User: The target is a WD40 repeat domain-containing protein from Cyanophyceae: MPCITPDGKFAVSGSYKTLKLWDLVTGKELTAFIGEAKMLSCAIAPDGVTVVAGDGSGRVHFLRLEGLRG

The starting binder is an antibody Fv, numbered sequentially along each chain: VH: EVQLVESGGGLVKPGGSLKLSCAASGFTFSKSWMSWVRQSPEKRLEWVATIVYSSDLTYYPDSVKGRFTISRDNAKNTLYLQMSSLRSDDTAIYYCTRRDFNGDDPTYWGQGTILTVSS VL: DIVVTQSPKFMSTSAGDRVSITCKARQDDDYDFNWYQQKPGQSPKLLIYRDDDRHTGVPDRFTGSGSGTDFTLTISSVQSEDVADYFCQQQNLIRTTFGAGTKLELK

Modelled complex:
Amino acid sequence: MPCITPDGKFAVSGSYKTLKLWDLVTGKELTAFIGEAKMLSCAIAPDGVTVVAGDGSGRVHFLRLEGLRG
Amino acid sequence: EVQLVESGGGLVKPGGSLKLSCAASGFTFSKSWMSWVRQSPEKRLEWVATIVYSSDLTYYPDSVKGRFTISRDNAKNTLYLQMSSLRSDDTAIYYCTRRDFNGDDPTYWGQGTILTVSS
Amino acid sequence: DIVVTQSPKFMSTSAGDRVSITCKARQDDDYDFNWYQQKPGQSPKLLIYRDDDRHTGVPDRFTGSGSGTDFTLTISSVQSEDVADYFCQQQNLIRTTFGAGTKLELK
């Protein structure tokens, strides 16, 4: 369940305990954010830099993709 | 329902070329990530190509990079794999696969098409 | 490259037995593990995804477990229709790698 930036160049994907940021142009993982429960959903806000993610415990995470500039 | 039907397999000599097709239905093809996965006569499964919903972004393992090209025609709901410089170890069943991101994350598989590379 | 080691290669068991198949990742990258069943003449069919989630319609005797680098598919009471090849798959958003497979037979 990846969410993709409006420019199509980056994606955020959830896995068992992390959200991972991907550079889709290179196909490389850039970084990971560690959570405490399975990451089930994510969305990128209209500002293109805020990620909202939900996990299996019902928490909502807000993350900023600092430094992603076109 | 999701359906993936591969075609275009056959017998090719080493060094030859072949283009596989996969007709897709039952989902929004233009918004789907699609892949090719092959299975050798020894039953080993190997991923060989992925295309995101944009034709500009494709990915390959080193074993086929430079020889295989994945592409799609969204107007025809069809996925392609152009293969060149074929070798005997490219002999396999080639499966078209679709990635579902709706919380299941299953890979949907076609029935496969057989490529044999033999002199 | 993602490397996955699957064992055992072959398994001969009796109906009703509990069996386990393992896959080991080279390192803990927190990538998803999936499990597939393949019968002769058929394409692989998904059993377990995201380590331990059972795909729709899969009997509850199939259980995925594990974390870190060690992942296991368990069949709690083998049935005759479970005779098949089994494959694990480790994948991330872009890349995927399959285990070498396990052939399950009944005595």

Model: All structures and binding changes here are computed, and none is confirmed by measurement.

User: In the first trial, how would the light L93H swap change engagement with the target?

Model: It is predicted to weaken engagement greatly. Light L93, in CDR-L3, rests against target P2 and W22, whereas the histidine variant cannot be placed reliably. A polar ring probably suits this hydrophobic spot poorly.

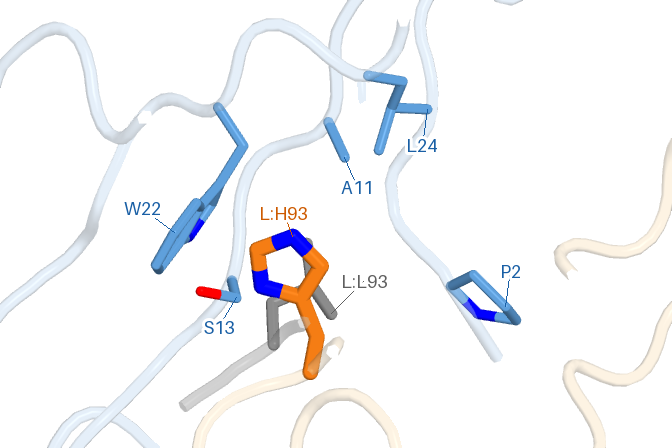
Light L93H near target P2 and W22, with the old side chain gray, the new one orange and target residues blue. Here and below, any dashes link polar atoms that lie close in one sampled model; only those that persist from model to model count as bonds in the text.

User: What is the expected outcome of light H55Y against the baseline, the best design so far?

Model: Likely comparable, so the baseline stays. Neither residue keeps steady contact with the target from this CDR-L2 position. Light R50 loses its hydrogen bond to the target M39 backbone, at no evident cost.

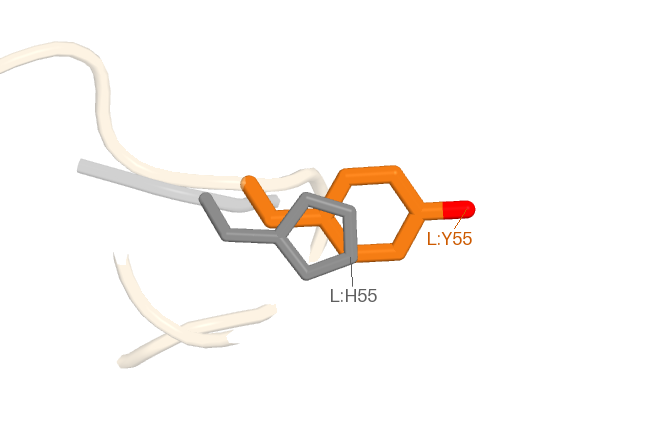
Light H55Y, with no target residue close enough to draw.

User: Is heavy Y59D deleterious to binding?

Model: Yes, it is predicted to be. Heavy Y59, in CDR-H2, hydrogen-bonds to the target L24 backbone and lies against G27. Aspartate keeps neither contact, probably because it is too short, and heavy L57 also loses target V25.

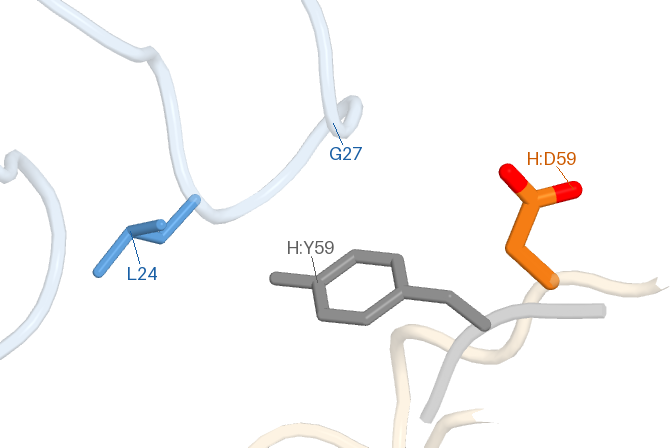
Heavy Y59D beside target L24 and G27.

User: How would heavy W33I with light R50Q change engagement?

Model: They weaken it in the model. Heavy 33, in CDR-H1, trades target L24 for P2. Glutamine at light 50 removes a positive charge near target K38 and makes a backbone hydrogen bond to it, but loses the bond to M39. Light D30 also loses bonds to target S15 and K17. Neither swap can be blamed alone.

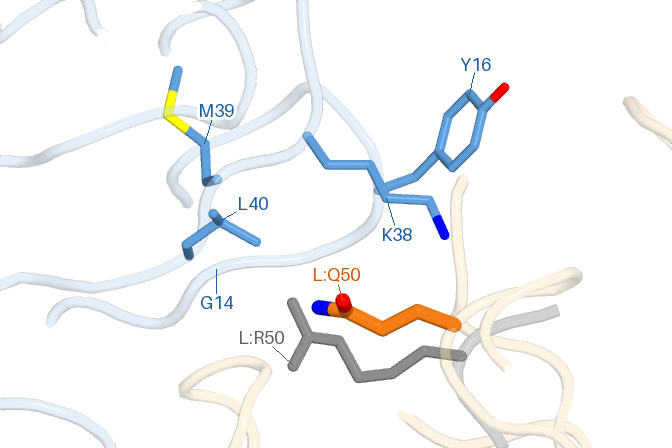
Light R50Q near target K38 and M39.

User: What is expected of light R50K with light L93T?

Model: Binding is likely impaired. Lysine only grazes target K38 and lacks arginine's bond to M39. Threonine hydrogen-bonds to target S13 and W22 but gives up P2, while light D29 and D30 lose bonds to target K20 and S15. The new polar contacts apparently do not repay the losses.

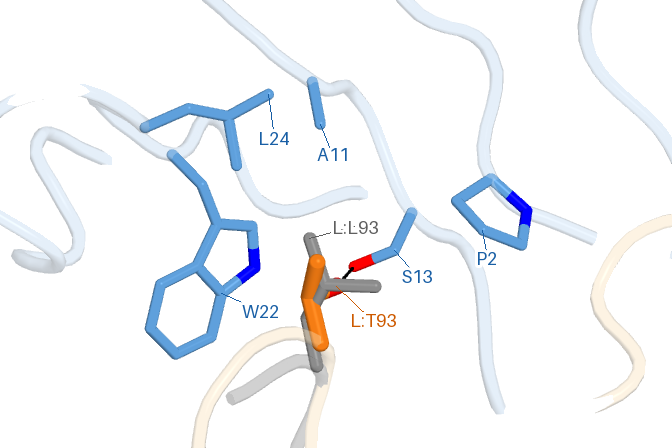
Light L93T near target P2, S13 and W22.

User: Are heavy Y53H, L57P, Y59K and F101S together deleterious?

Model: Yes, severely so in the prediction, which finds no dependable binding arrangement. The original residues cover target I4, L24, V25, G27, M1 and P2. Removing so much hydrophobic surface may explain the result, though the individual effects cannot be separated.

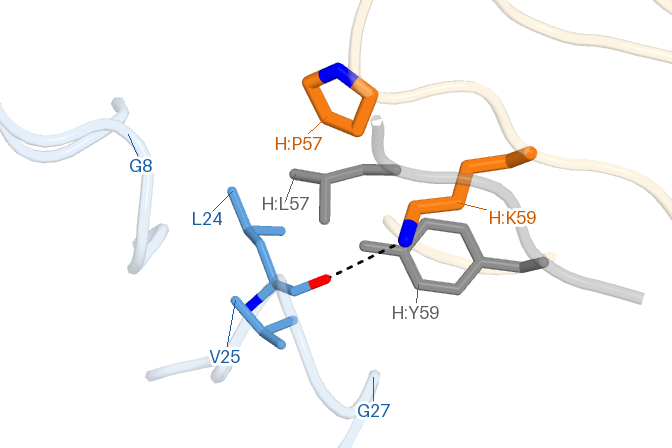
Heavy L57P and Y59K near target L24, V25 and G27.

User: How would light L93F change engagement?

Model: It is predicted to weaken it sharply. Leucine's contacts with target P2 and W22 give way to an uncertain placement of the whole binder. Phenylalanine is hydrophobic too, so shape probably matters here as well as polarity.

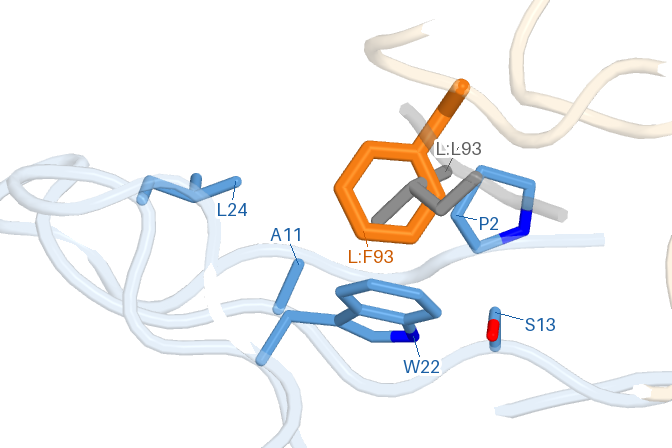
Light L93F near target P2 and W22.

User: What is the expected outcome of light D51N?

Model: Likely improved, and it becomes the baseline. Aspartate in this CDR-L2 position only brushes target Y16, while asparagine settles against it, and light R50 gains a bond to the target S15 backbone. A neutral amide may sit more comfortably against the ring than a charge does.

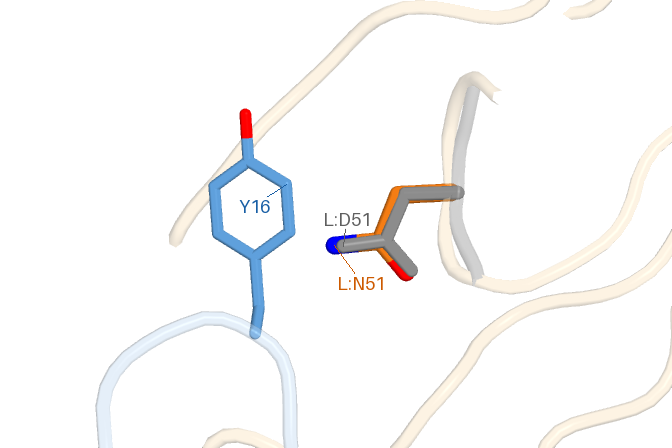
Light D51N beside target Y16.

User: Are heavy W33F, L57S and N102I with light Y31D deleterious?

Model: No, they are predicted to be advantageous, and all are carried forward. The binder shifts. Heavy N102, in CDR-H3, hardly reaches target M1, but isoleucine nestles among G14, M39, L40, S41 and C42. Its neighbor, heavy F101, leaves target P2 for C3 and I4 and pairs backbone to backbone with G14.

Heavy F33 sits more closely on target I4 and L24, and heavy S57 replaces packing on L24 with a bond to its backbone. Light D31, in CDR-L1, forms a salt bridge with target K20. This trial alone cannot divide the credit.

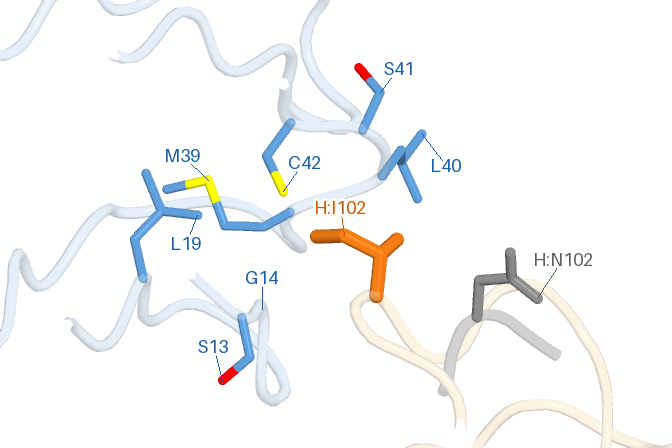
Heavy N102I near target G14 and M39 through C42.

User: How would the reversal, light D31Y, change engagement?

Model: It weakens predicted engagement. Tyrosine again lies along target K20 and hydrogen-bonds to E29, but the salt bridge is gone, and new bonds from light D30 do not compensate. This isolates a benefit of the aspartate, probably its charge pairing with K20.

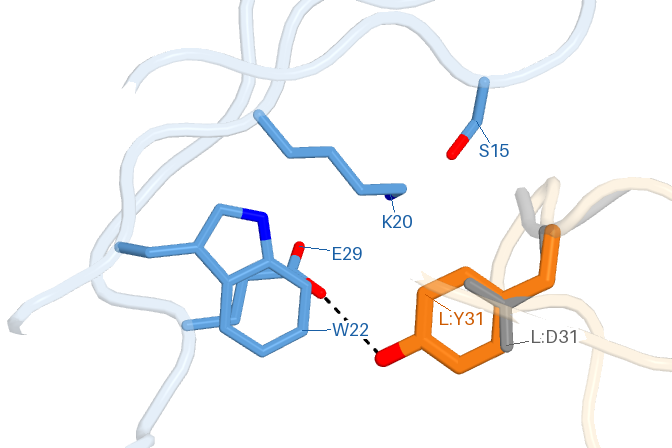
Light D31Y near target K20 and E29.

User: What is expected of heavy F101Y with light D52F, N92T and L93I?

Model: Binding is likely impaired. Heavy Y101 keeps the backbone bond with target G14 but moves from C3 and I4 to M1. Light F52 exchanges a salt bridge with target K38 for contact with Y16, which light N51 loses. Light T92 and I93 retain the old contacts around target W22. The lost bridge and rearranged packing are both plausible causes.

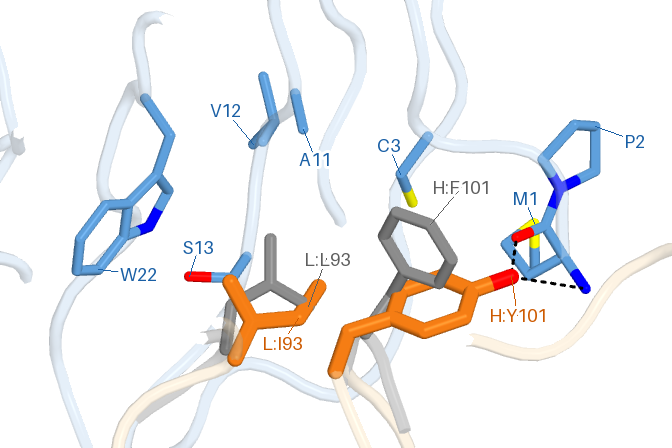
Heavy F101Y and light L93I near target M1, C3, S13 and W22.

User: Is heavy F101Y with light D30N, R50M and L93F deleterious?

Model: Yes, according to the prediction. Heavy Y101 touches target P2 but loses C3, I4 and the G14 bond. Light M50 lies against target S15 and K38 without arginine's hydrogen bonds. Light N30 preserves the old contacts, and light F93, accommodated this time, adds target A11. Heavy F33 and S57 also release target L24, so the loss has several possible sources.

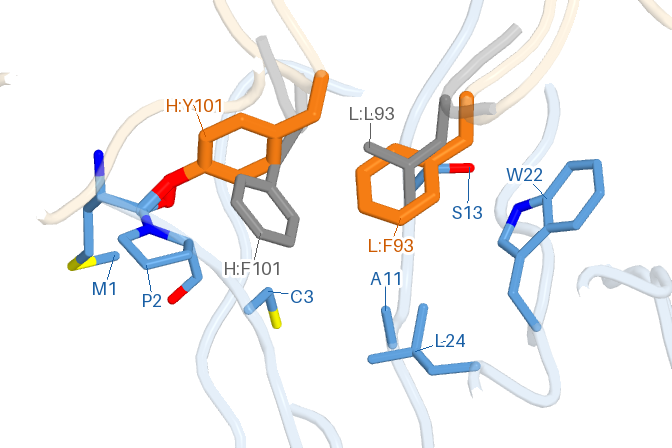
Heavy F101Y and light L93F near target P2, C3, A11 and W22.

User: How would heavy I102W with light D30L change engagement?

Model: They leave predicted engagement about unchanged, and the baseline stays. Tryptophan keeps isoleucine's contacts and extends to target M1, P2 and S13, while light L30 adds target I34. However, heavy F101 loses target C3 and I4, and heavy F33 loses L24. Gains and losses may cancel.

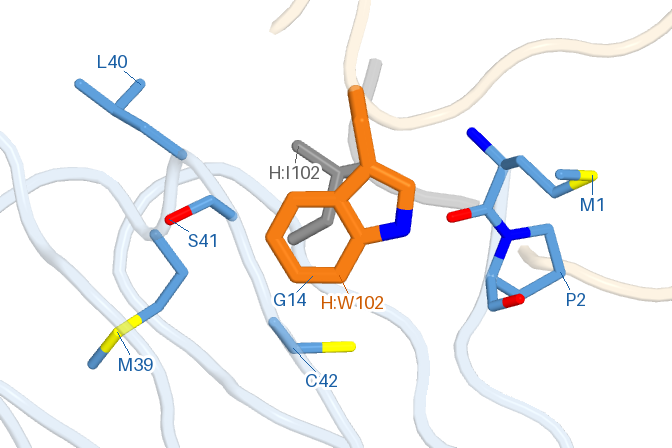
Heavy I102W near target M1, P2, G14 and M39 through C42.

User: What is the expected outcome of heavy F33R with light D30E?

Model: Likely improved, and both join the baseline. The longer light E30 keeps target T18 and the backbone bond to K20 while reaching I34. Heavy R33 gives up target I4 and L24 and has no steady partner, so its own contacts do not explain the gain. Elsewhere, heavy K31 meets target M1, heavy R99 bonds to the G14 backbone, and heavy S57 trades its L24 bond for packing. Neither swap is tested alone.

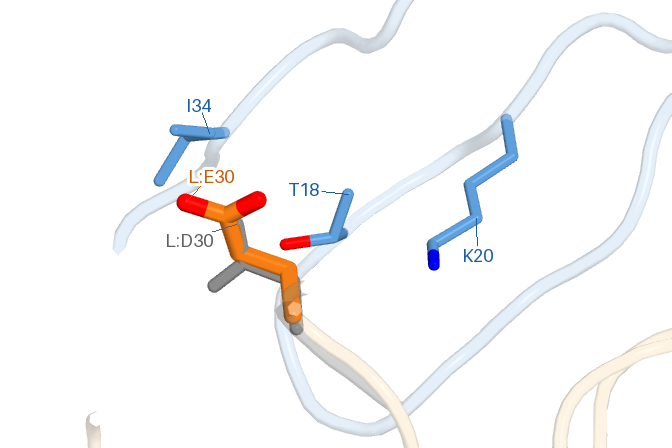
Light D30E near target T18, K20 and I34.

User: Is heavy I102G with light D31Y deleterious?

Model: Yes, the predicted loss is large. Glycine has no side chain to fill isoleucine's place and only skims target M39, L40 and S41. Heavy R99 and F101 lose target G14 and I4, respectively. Light Y31 again forfeits the K20 salt bridge. That swap alone costs less on an earlier baseline, suggesting that emptying heavy 102 adds to the damage.

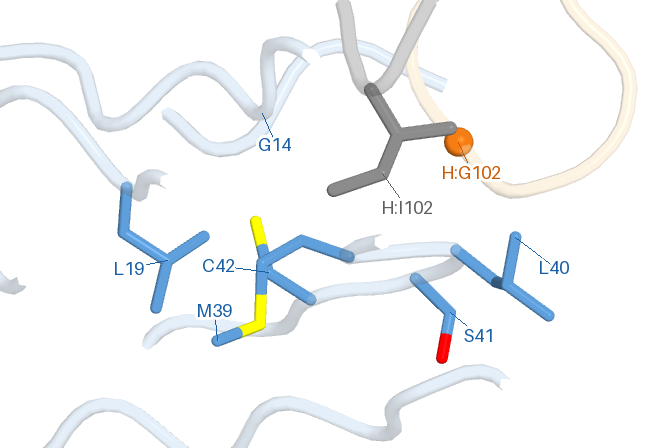
Heavy I102G near target G14, M39, L40 and S41.

User: How would light E30S, D32F, D52Y and L93H change engagement?

Model: They are predicted to weaken it greatly, leaving the binder without a credible placement. The swaps remove acidic residues that contact target T18 and I34, S15 and Y16, and K38, plus the leucine against S13 and W22. Since L93H alone is disruptive in the starting design, little can be concluded about the others.

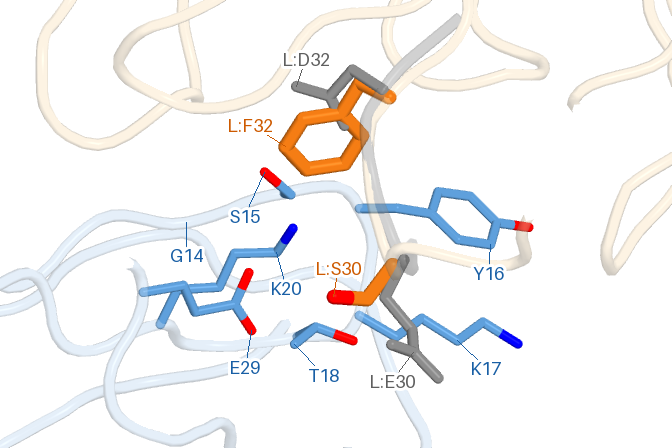
Light E30S and D32F near target S15, Y16, T18 and K20, with the variant laid onto the earlier design's pose.

User: What is expected of heavy F101L and D104F with light D29Y and I94Q?

Model: Binding is likely much impaired. Heavy F104 gains target G14 and L40 through C42, which aspartate scarcely approaches. But heavy L101 loses target M1, C3, I4 and the G14 bond, light Y29 loses the backbone bond to K20, and light Q94 leaves G27 and hardly meets W22. Heavy V52 and S57 also lose target L24. The new packing apparently cannot offset such widespread losses.

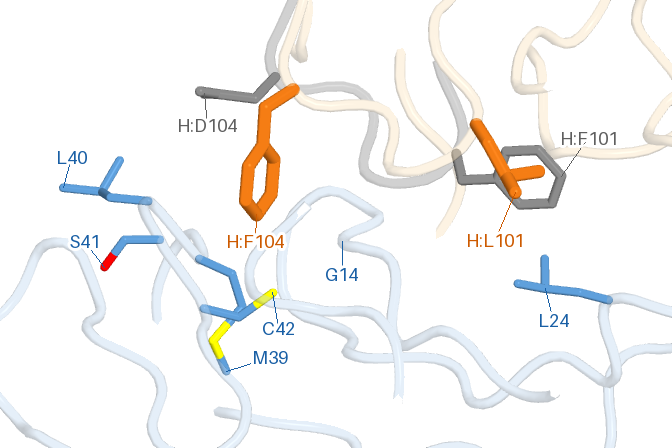
Heavy F101L and D104F near target G14 and L40 through C42, with the old binder laid onto the new pose.

User: Is light L93M deleterious?

Model: Yes, in the model. Methionine keeps target S13 and W22 and adds A11, but light I94 loses target G27, light R50 loses packing on K38, and heavy K31 loses M1. The longer, unbranched side chain may seat the binder less well than leucine.

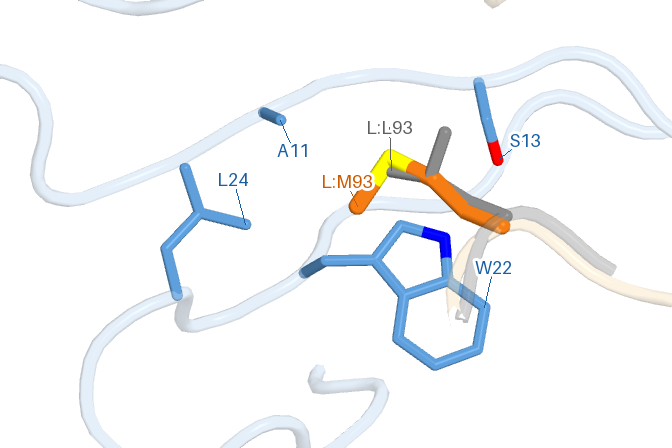
Light L93M near target A11, S13 and W22.

User: Which design is best overall?

Model: The baseline carrying heavy W33R, L57S and N102I with light D30E, Y31D and D51N. It is predicted to bind far better than the start, with a confidently modelled interface.

Its sequence is: VH: EVQLVESGGGLVKPGGSLKLSCAASGFTFSKSRMSWVRQSPEKRLEWVATIVYSSDSTYYPDSVKGRFTISRDNAKNTLYLQMSSLRSDDTAIYYCTRRDFIGDDPTYWGQGTILTVSS VL: DIVVTQSPKFMSTSAGDRVSITCKARQDDEDDFNWYQQKPGQSPKLLIYRNDDRHTGVPDRFTGSGSGTDFTLTISSVQSEDVADYFCQQQNLIRTTFGAGTKLELK

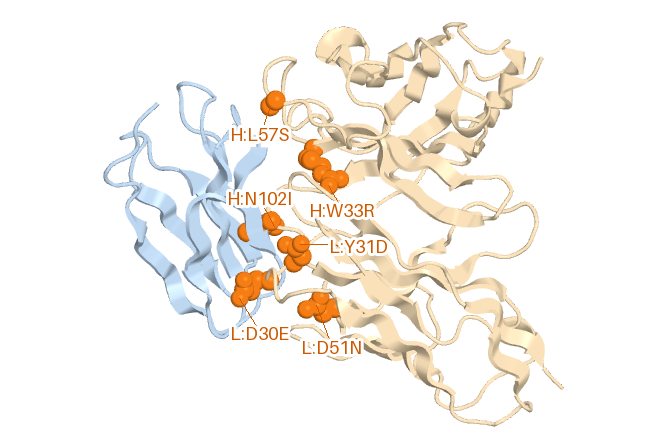
The whole final complex, with the target pale blue, the binder pale orange and side chains that differ from the start as orange spheres.

User: What does this target want from a binder?

Model: The predictions favor hydrophobic anchors flanked by acidic residues. In CDR-H3, they favor phenylalanine at heavy 101 against target M1, C3 and I4, and a substantial hydrophobic side chain at heavy 102 against G14 and M39 through C42. Isoleucine serves there, and tryptophan appears tolerated. Heavy 59 suits tyrosine, which reaches the target L24 backbone. Target W22 is covered by light N92, L93 and I94, with leucine preferred at 93 over every alternative tried.

On the polar side, they favor aspartate at light 31 for target K20 and neutral asparagine at light 51 beside Y16. Less directly, they support light D52 and D53 facing target K38, light R50 bonding to the M39 backbone, and light E30 reaching I34.

They argue against rings or methionine at light 93, aspartate at heavy 59 and tyrosine at light 31, and probably against glycine at heavy 102. Added contacts are not expected to help when established ones are lost in exchange.